The target is an addiction module protein from Chloroflexota.

Target sequence, possibly a single domain: MDQWLEKFWGEVLSRDPQRILAAMDSLEDDQEREAIIAHLRRMATEEGWAEPQRISAESALTALGIDS

Starting nanobody, numbered sequentially along the chain: QVQLVESGGGSVQAGGSLRLSCAASGSTSRIVAMGWFRQAPGKEREGVAALNTGGGSTYYADSVKGRFTVSLDNAKNTVYLQMNSLKPEDTALYYCAAKFGSFSDYLNPKYYIYWGQGTQVTVSA

This is the structural model for those sequences.
């Protein structure tokens, strides 16, 4: 269980649209999906996140068709 | 959904103490870690102290070891940060955060998906 989450975040923050979409599609729980999207928005828009993290979060939001 | 609400921030003189509280509510059963992060103006968020909610293991940044203590009241789903011997460089907006899933790297903010609004701590020289 726990190791899949580290792999999951590696895929979501990969900046590769196909890997991002596959990882997000693997989520079964809509509440977790929404929480992850909210976190991606937080990383993309709030101060205090490293630039590489912001870029990766923006790439994920773009792949999902979600405006930031 | 999980909501986190911080309290206890304020202004103190160097050498002083503050105790921060973070109450978690909502669907908290899947949370495996809670922790405290801080952000000074113009700096990245950094991990301060965190704990595993199941086993109680604690993790601290080197800069706060011996001065700060993180603890959990499971009955209230509340994590605390006791901050002693405060220094001006501890001045920051302090956030509570929670994560589920993996147990690695408890002080890395990118793995925490639930965040509070933050509470300001200001330490005067």
């Amino acid at each position: 269980m726990d190791q899949w989450l580290e792999k999951f975040w590696g895929e979501v923050l990969s900046r590769d649209p196909q890997r991002i979409l596959a990882a997000m599609d693997s989520l079964e729980d809509d509440q977790e999906r929404e929480a992850i999207i909210a976190h991606l928005r937080r990383m993309a828009t709030e101060e205090g996140w490293a630039e590489p993290q912001r870029i990766s979060a923006e790439s994920a939001l773009t792949a999902l068709g979600i405006d930031s | 959904q999980v909501q986190l609400v911080e309290s206890g921030g304020g202004s103190v003189q160097a050498g002083g103490s503050l105790r921060l509280s973070c109450a978690a509510s909502g669907s908290t059963s899947r949370i495996v870690a809670m922790g405290w992060f801080r952000q000074a103006p113009g700096k990245e968020r950094e991990g301060v102290a965190a704990l595993n909610t199941g086993g109680g293991s604690t993790y601290y940044a080197d800069s706060v070891k011996g001065r700060f203590t993180v603890s959990l009241d499971n009955a209230k789903n509340t994590v605390y940060l006791q901050m002693n011997s405060l220094k001006p460089e501890d001045t920051a907006l302090y956030y509570c955060a929670a994560k589920f899933g993996s147990f690695s790297d408890y002080l890395n903010p990118k793995y925490y998906i639930y965040w509070g609004q933050g509470t300001q701590v200001t330490v005067s020289a």

All structures and binding effects described here are computational estimates that await experimental confirmation.

The first trial makes the replacement p.Ile113Val in the binder's CDR3. Predicted target engagement improves relative to the starting design. Isoleucine lies against target Trp9 and His39, whereas the shorter valine keeps His39 and trades Trp9 for Ala35. Binder Phe100 also gains target Ile36, and binder Tyr111 gains target Leu5, so the smaller side chain may let the loop settle against the helices. The variant becomes the parent, the design on which further trials build.

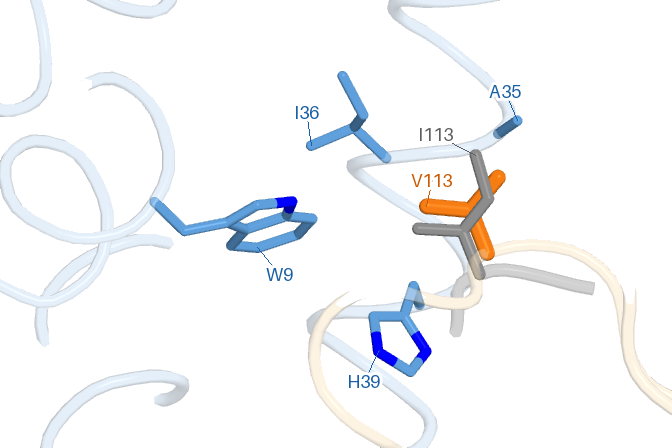
p.Ile113Val beside target Trp9, Ala35, Ile36 and His39, with the old side chain gray, the new one orange and target residues blue. These views use one predicted model apiece and draw its polar contacts as dashes; a bond that most other predictions lack is treated as absent in the text.

The CDR3 replacement p.Phe103Trp seems to diminish predicted affinity. Phenylalanine rests on target Leu5, and the larger indole may fit poorly there, although the variant cannot be placed reliably enough to tell. The parent stands.

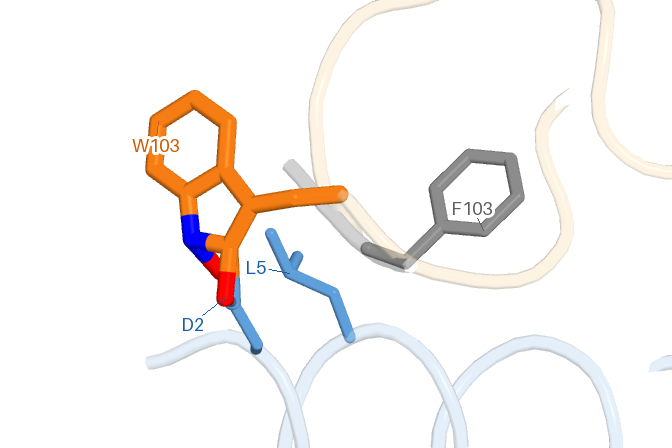
p.Phe103Trp with target Asp2 and Leu5.

Against the target, the variant combining p.Phe103Gln and p.Lys110Met in CDR3 is predicted to perform better than the parent. Glutamine only grazes target Asp2 and Leu5. Methionine keeps the backbone hydrogen bond to target His39 and adds contact with Leu13, a natural partner for an uncharged, flexible chain. This trial cannot divide the credit, and both replacements are carried forward.

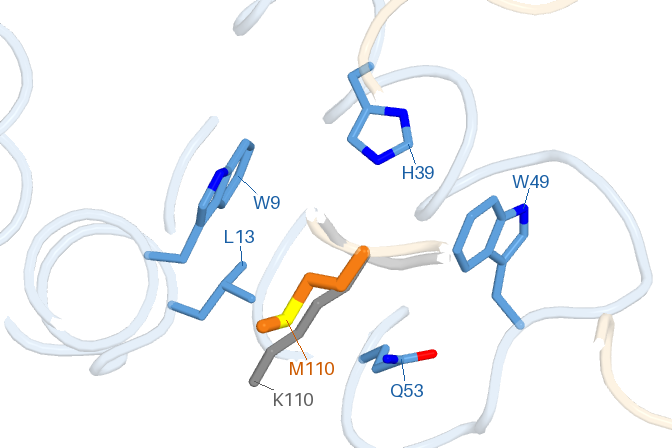
p.Lys110Met among target Trp9, Leu13, His39, Trp49 and Gln53.

With p.Phe100Val and p.Pro109Met, both in CDR3, modelled engagement is greatly reduced. In the parent, Phe100 covers target Glu32 and Ile36, and Pro109 sits against target Trp49. Valine has less reach and methionine lacks proline's rigidity, but with no dependable model of the complex, either could be responsible. Neither is kept.

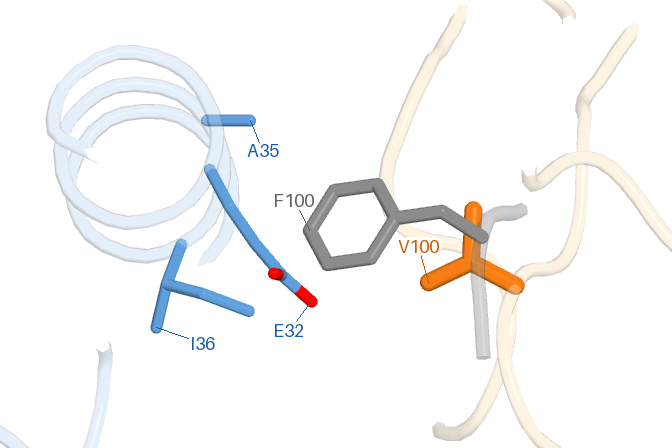
p.Phe100Val near target Glu32, Ala35 and Ile36.

Introducing p.Gly101Pro into CDR3 appears to lower predicted affinity sharply. Glycine only brushes target Leu5, and the variant's position on the target is uncertain, so contacts explain little. Proline may forbid a backbone shape that the loop needs. Glycine stays.

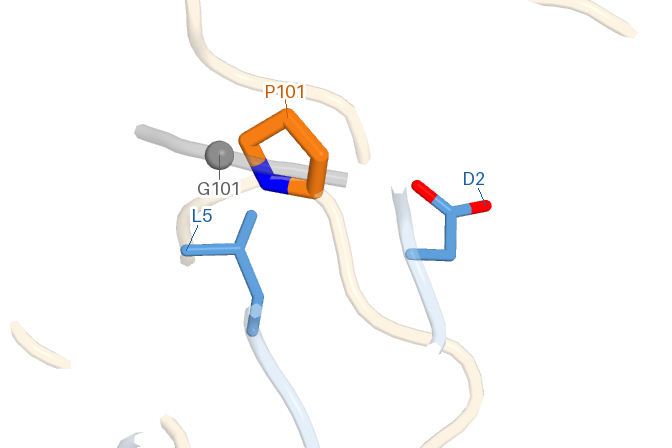
p.Gly101Pro near target Asp2 and Leu5.

The CDR3 variant carrying p.Phe100Leu and p.Ser104His performs worse than the parent in the predictions. Leucine holds target Glu32 but loses Ile36, suggesting that it fills this site less fully than an aromatic ring. Position 104 stays peripheral, exchanging a glancing contact with target Asp2 for one with Glu6. Binder Met110 gains target Met43, while binder Gln1 loses its hydrogen bond to target Glu34. The pair is dropped.

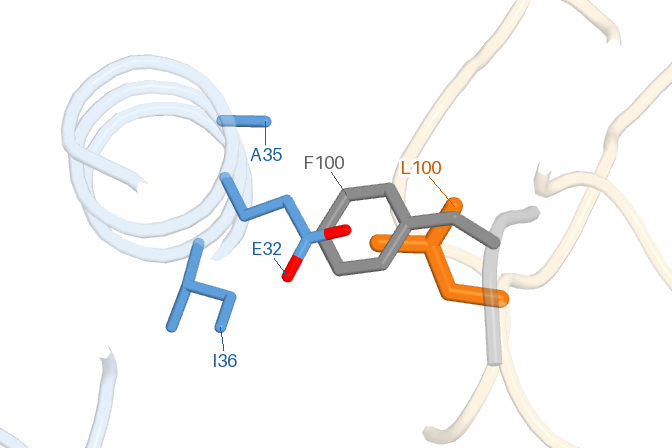
p.Phe100Leu beside target Glu32, Ala35 and Ile36.

The next trial combines p.Lys99Ala, p.Gln103Phe and p.Ser104His in CDR3. Computed engagement improves greatly relative to the parent. The restored phenylalanine lies against target Leu5 and Glu6. Histidine, whose ring offers both a flat surface and polar nitrogens, now rests on target Gln3 and Glu6 and hydrogen-bonds to both, with a further backbone bond to Glu6. Binder Phe100 reaches target Trp4, and binder Ser102 bonds to the backbone of target Trp4 and Leu5.

Position 99 has no lasting target contact before or after, so any effect there is probably indirect. Histidine's weak contact in the previous trial suggests that its role depends on the surrounding loop. All three replacements enter the parent together.

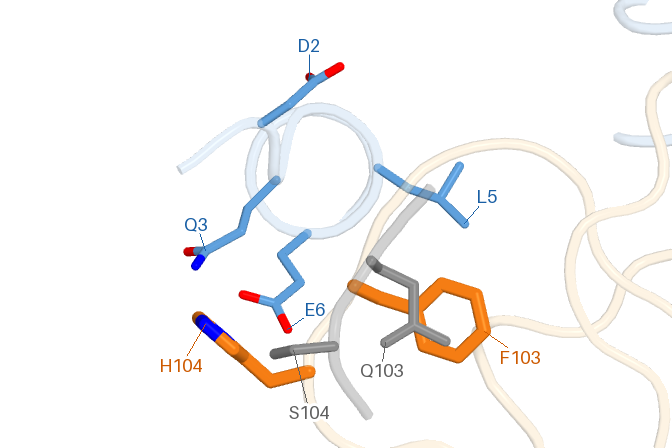
p.Ser104His and p.Gln103Phe with target Asp2, Gln3, Leu5 and Glu6.

Together, p.Val32Ser in CDR1 and p.Ser102Trp in CDR3 seem to enhance predicted affinity. Binder position 32 makes no steady contact in either form. Tryptophan gives up serine's hydrogen bonds to target Asp2, Gln3 and Trp4, but spreads against Asp2 and Trp4 and preserves the backbone pairing with Leu5. Broad ring contact may compensate for polar bonds to this terminal loop.

Binder Arg45 gains a bond to the backbone of target Glu47. Meanwhile binder Phe100, Phe103 and His104 lose, respectively, contact with target Trp4, contact with Glu6 and the bond to Gln3. Both replacements are retained, their separate effects unknown.

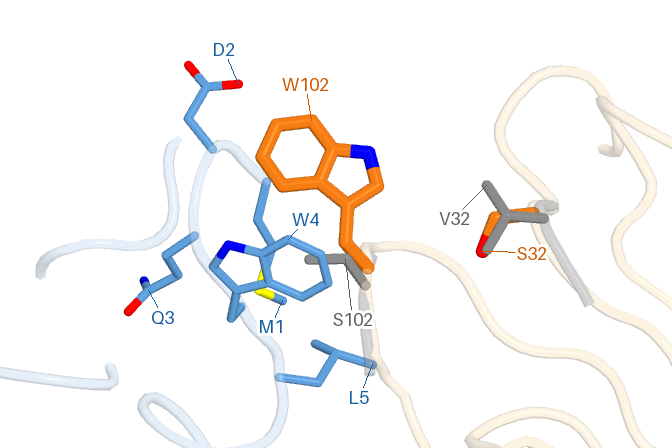
p.Ser102Trp and p.Val32Ser, shown with target Met1, Asp2, Gln3, Trp4 and Leu5.

Against the target, the variant with p.Phe103Trp and p.Met110Lys is computed to perform far worse than the parent. Tryptophan shifts from target Leu5 to Glu6, and lysine keeps the His39 bond but gives up Leu13. Two nonpolar contacts thus disappear, as do the contact of binder Trp102 with target Trp4 and the bond from binder Arg45 to target Glu47. The parent is unchanged.

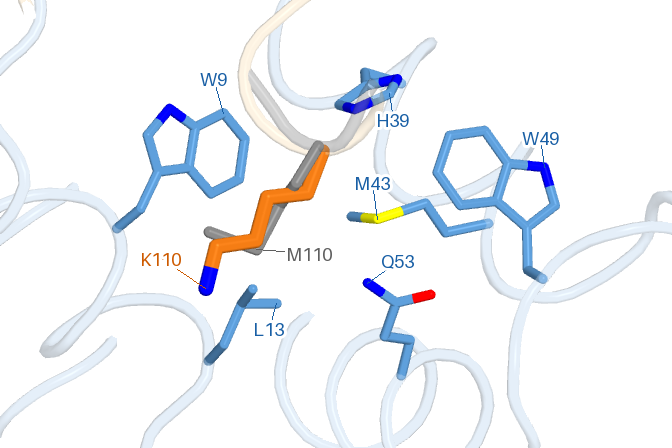
p.Met110Lys among target Trp9, Leu13, His39, Met43, Trp49 and Gln53.

Pairing p.His104Ser with p.Met110Lys greatly reduces predicted engagement. Serine preserves the hydrogen bonds to target Glu6 but lacks the ring that rests on Trp4 and Glu6. Lysine again loses target Leu13, and the Arg45 bond to target Glu47 again disappears. Binder Phe100 and Phe103 regain target Trp4 and Glu6, apparently without making up the difference. Both replacements are discarded.

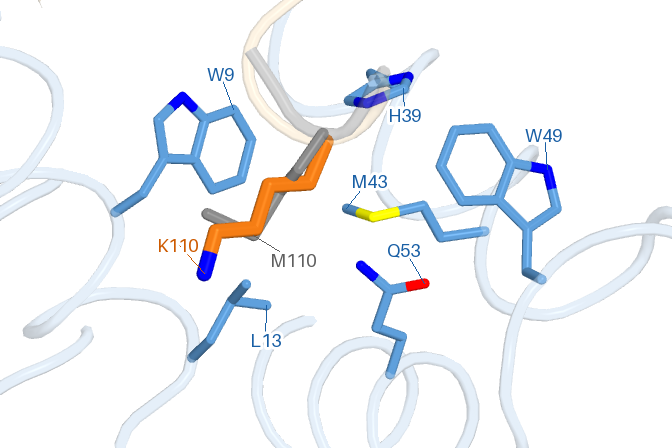
p.Met110Lys with target Leu13, His39 and Met43 and the neighboring Trp9 and Trp49.

The CDR3 set p.Phe100Leu, p.Tyr111Phe and p.Tyr112Ala appears to weaken modelled affinity severely. Leucine retains target Glu32 but loses Met1 and Ile36. Without its hydroxyl, residue 111 keeps target Trp9 but no longer reaches Leu5 or Glu6. Alanine preserves the backbone bond to target His39, while binder Trp102 loses both its Trp4 contact and its Leu5 pairing. The loop seems to loosen its hold on the target's N-terminus, though no single replacement can be blamed. None is kept.

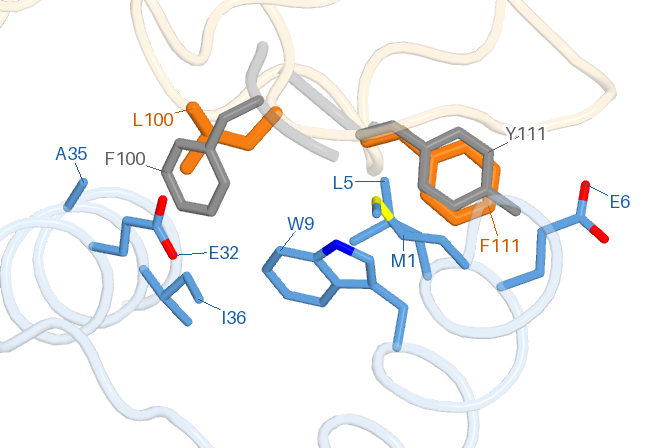
p.Phe100Leu and p.Tyr111Phe with target Met1, Leu5, Glu6, Trp9, Glu32 and Ile36.

The variant bearing p.Pro109Ile and p.Tyr114Gly in CDR3 is expected to perform far worse than the parent. It removes the proline ring from target Trp49 and the tyrosine ring from target Ala35. Both replacements could also make the loop more flexible, but the modelled complex is too uncertain to show this. The parent remains.

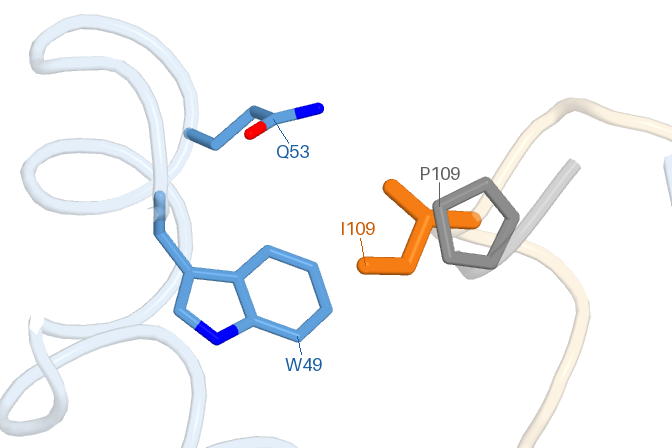
p.Pro109Ile near target Trp49 and Gln53.

With p.Met110Lys alone, predicted engagement is greatly reduced. The backbone bond to target His39 survives, but the Leu13 contact does not. Farther away, binder Gln1, Arg45 and Trp102 lose their links to target Glu34, Glu47 and Trp4, while binder Phe103 and His104 regain Glu6 and Gln3. A charged amine probably suits the nonpolar surroundings of Leu13 poorly. This replacement alone could account for the declines in the two paired lysine trials, which therefore say little about positions 103 and 104. Methionine stays.

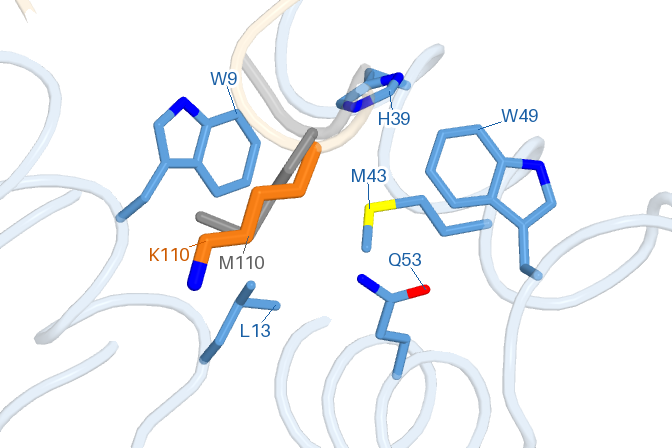
p.Met110Lys beside target Trp9, Leu13, His39, Met43, Trp49 and Gln53.

The CDR3 pair p.His104Met and p.Tyr112Pro seems to diminish predicted affinity greatly. Methionine moves to target Gln3, keeping the backbone bond to Glu6 but losing histidine's side-chain bond and its contact with Trp4 and Glu6. Proline retains the bond to target His39, although it may strain the loop. Binder Trp102 again loses target Trp4. Neither replacement is adopted.

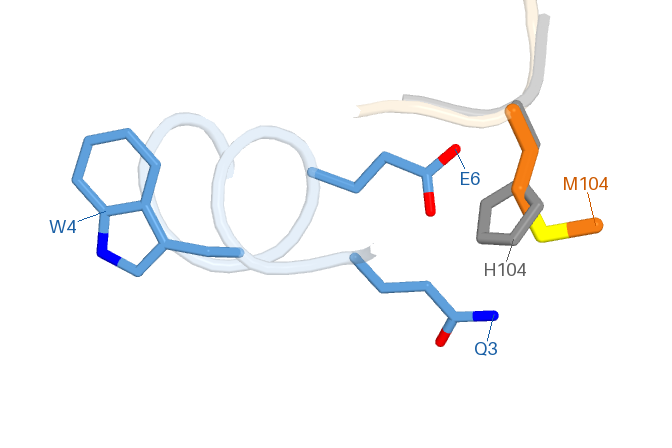
p.His104Met with target Gln3, Trp4 and Glu6.

Against the target, the CDR3 variant with p.Phe103Asn and p.Asp105Tyr is modelled as far worse than the parent. Asparagine still meets target Leu5, and tyrosine lies against Glu6, which aspartate only skims. The visible losses fall on their neighbors: binder Trp102 releases target Trp4 and Leu5, and binder His104 loses its backbone bond to Glu6. An added contact may not repay disturbing this stretch of loop. The pair is set aside.

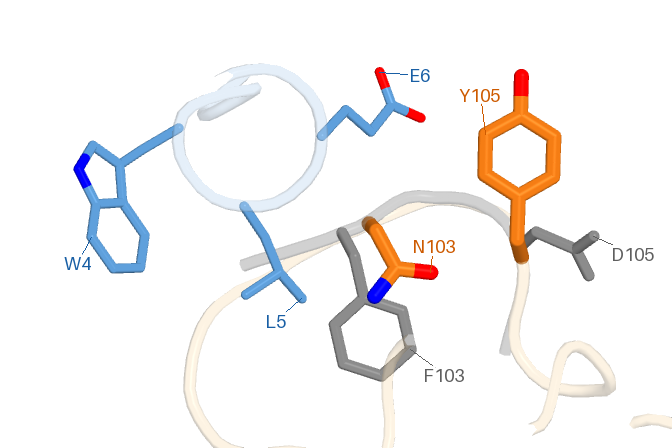
p.Phe103Asn and p.Asp105Tyr with target Trp4, Leu5 and Glu6.

With p.Tyr112Ile in CDR3, computed engagement falls far below that of the parent. Tyrosine bonds to target His39 only through its backbone, and the variant has no reliable placement, so contacts do not explain the result. The ring may support the binder's own loop, an idea consistent with the poor predictions for the variants containing alanine or proline here. Tyrosine is kept.

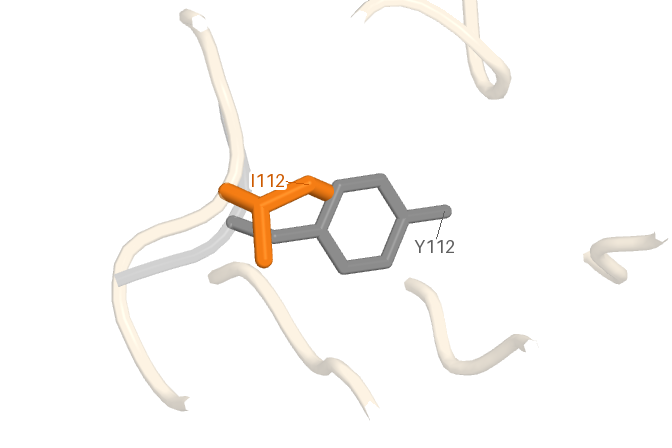
p.Tyr112Ile, with no target residue close enough to be drawn.

The best design overall carries p.Val32Ser, p.Lys99Ala, p.Ser102Trp, p.Ser104His, p.Lys110Met and p.Ile113Val. It is predicted to bind far better than the starting nanobody, with a confidently modelled interface.

Final sequence: QVQLVESGGGSVQAGGSLRLSCAASGSTSRISAMGWFRQAPGKEREGVAALNTGGGSTYYADSVKGRFTVSLDNAKNTVYLQMNSLKPEDTALYYCAAAFGWFHDYLNPMYYVYWGQGTQVTVSA

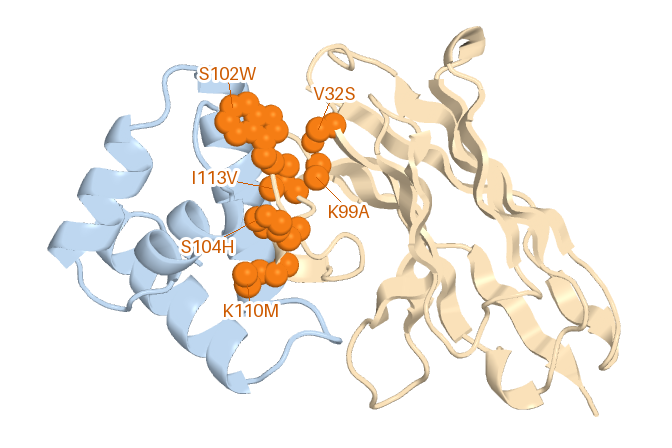
The final complex, with the target pale blue, the binder pale orange and side chains that differ from the start as orange spheres.

For this target, the predictions favor a CDR3 that covers nonpolar helical surfaces while holding the N-terminal segment. The clearest preferences are uncharged methionine over lysine at binder position 110, against target Leu13, and compact valine over isoleucine at 113, against Ala35 and His39. With evidence mostly from combined replacements, they also favor aromatic residues at 100 for target Ile36, 103 for Leu5, 111 for Leu5 and Trp9, and 114 for Ala35. Tryptophan at 102 and histidine at 104 supply rings against target Trp4 and hydrogen bonds to Leu5 and Glu6.

Binder Pro109 and the unvaried framework residues Arg45 and Trp115 meet target Trp49, and Arg45 also forms a salt bridge with Glu46. The predictions argue against lysine at 110, tryptophan at 103, proline in place of Gly101 and smaller aliphatic residues at 100. They also favor keeping Tyr112, whose side chain appears to matter even without a direct target contact.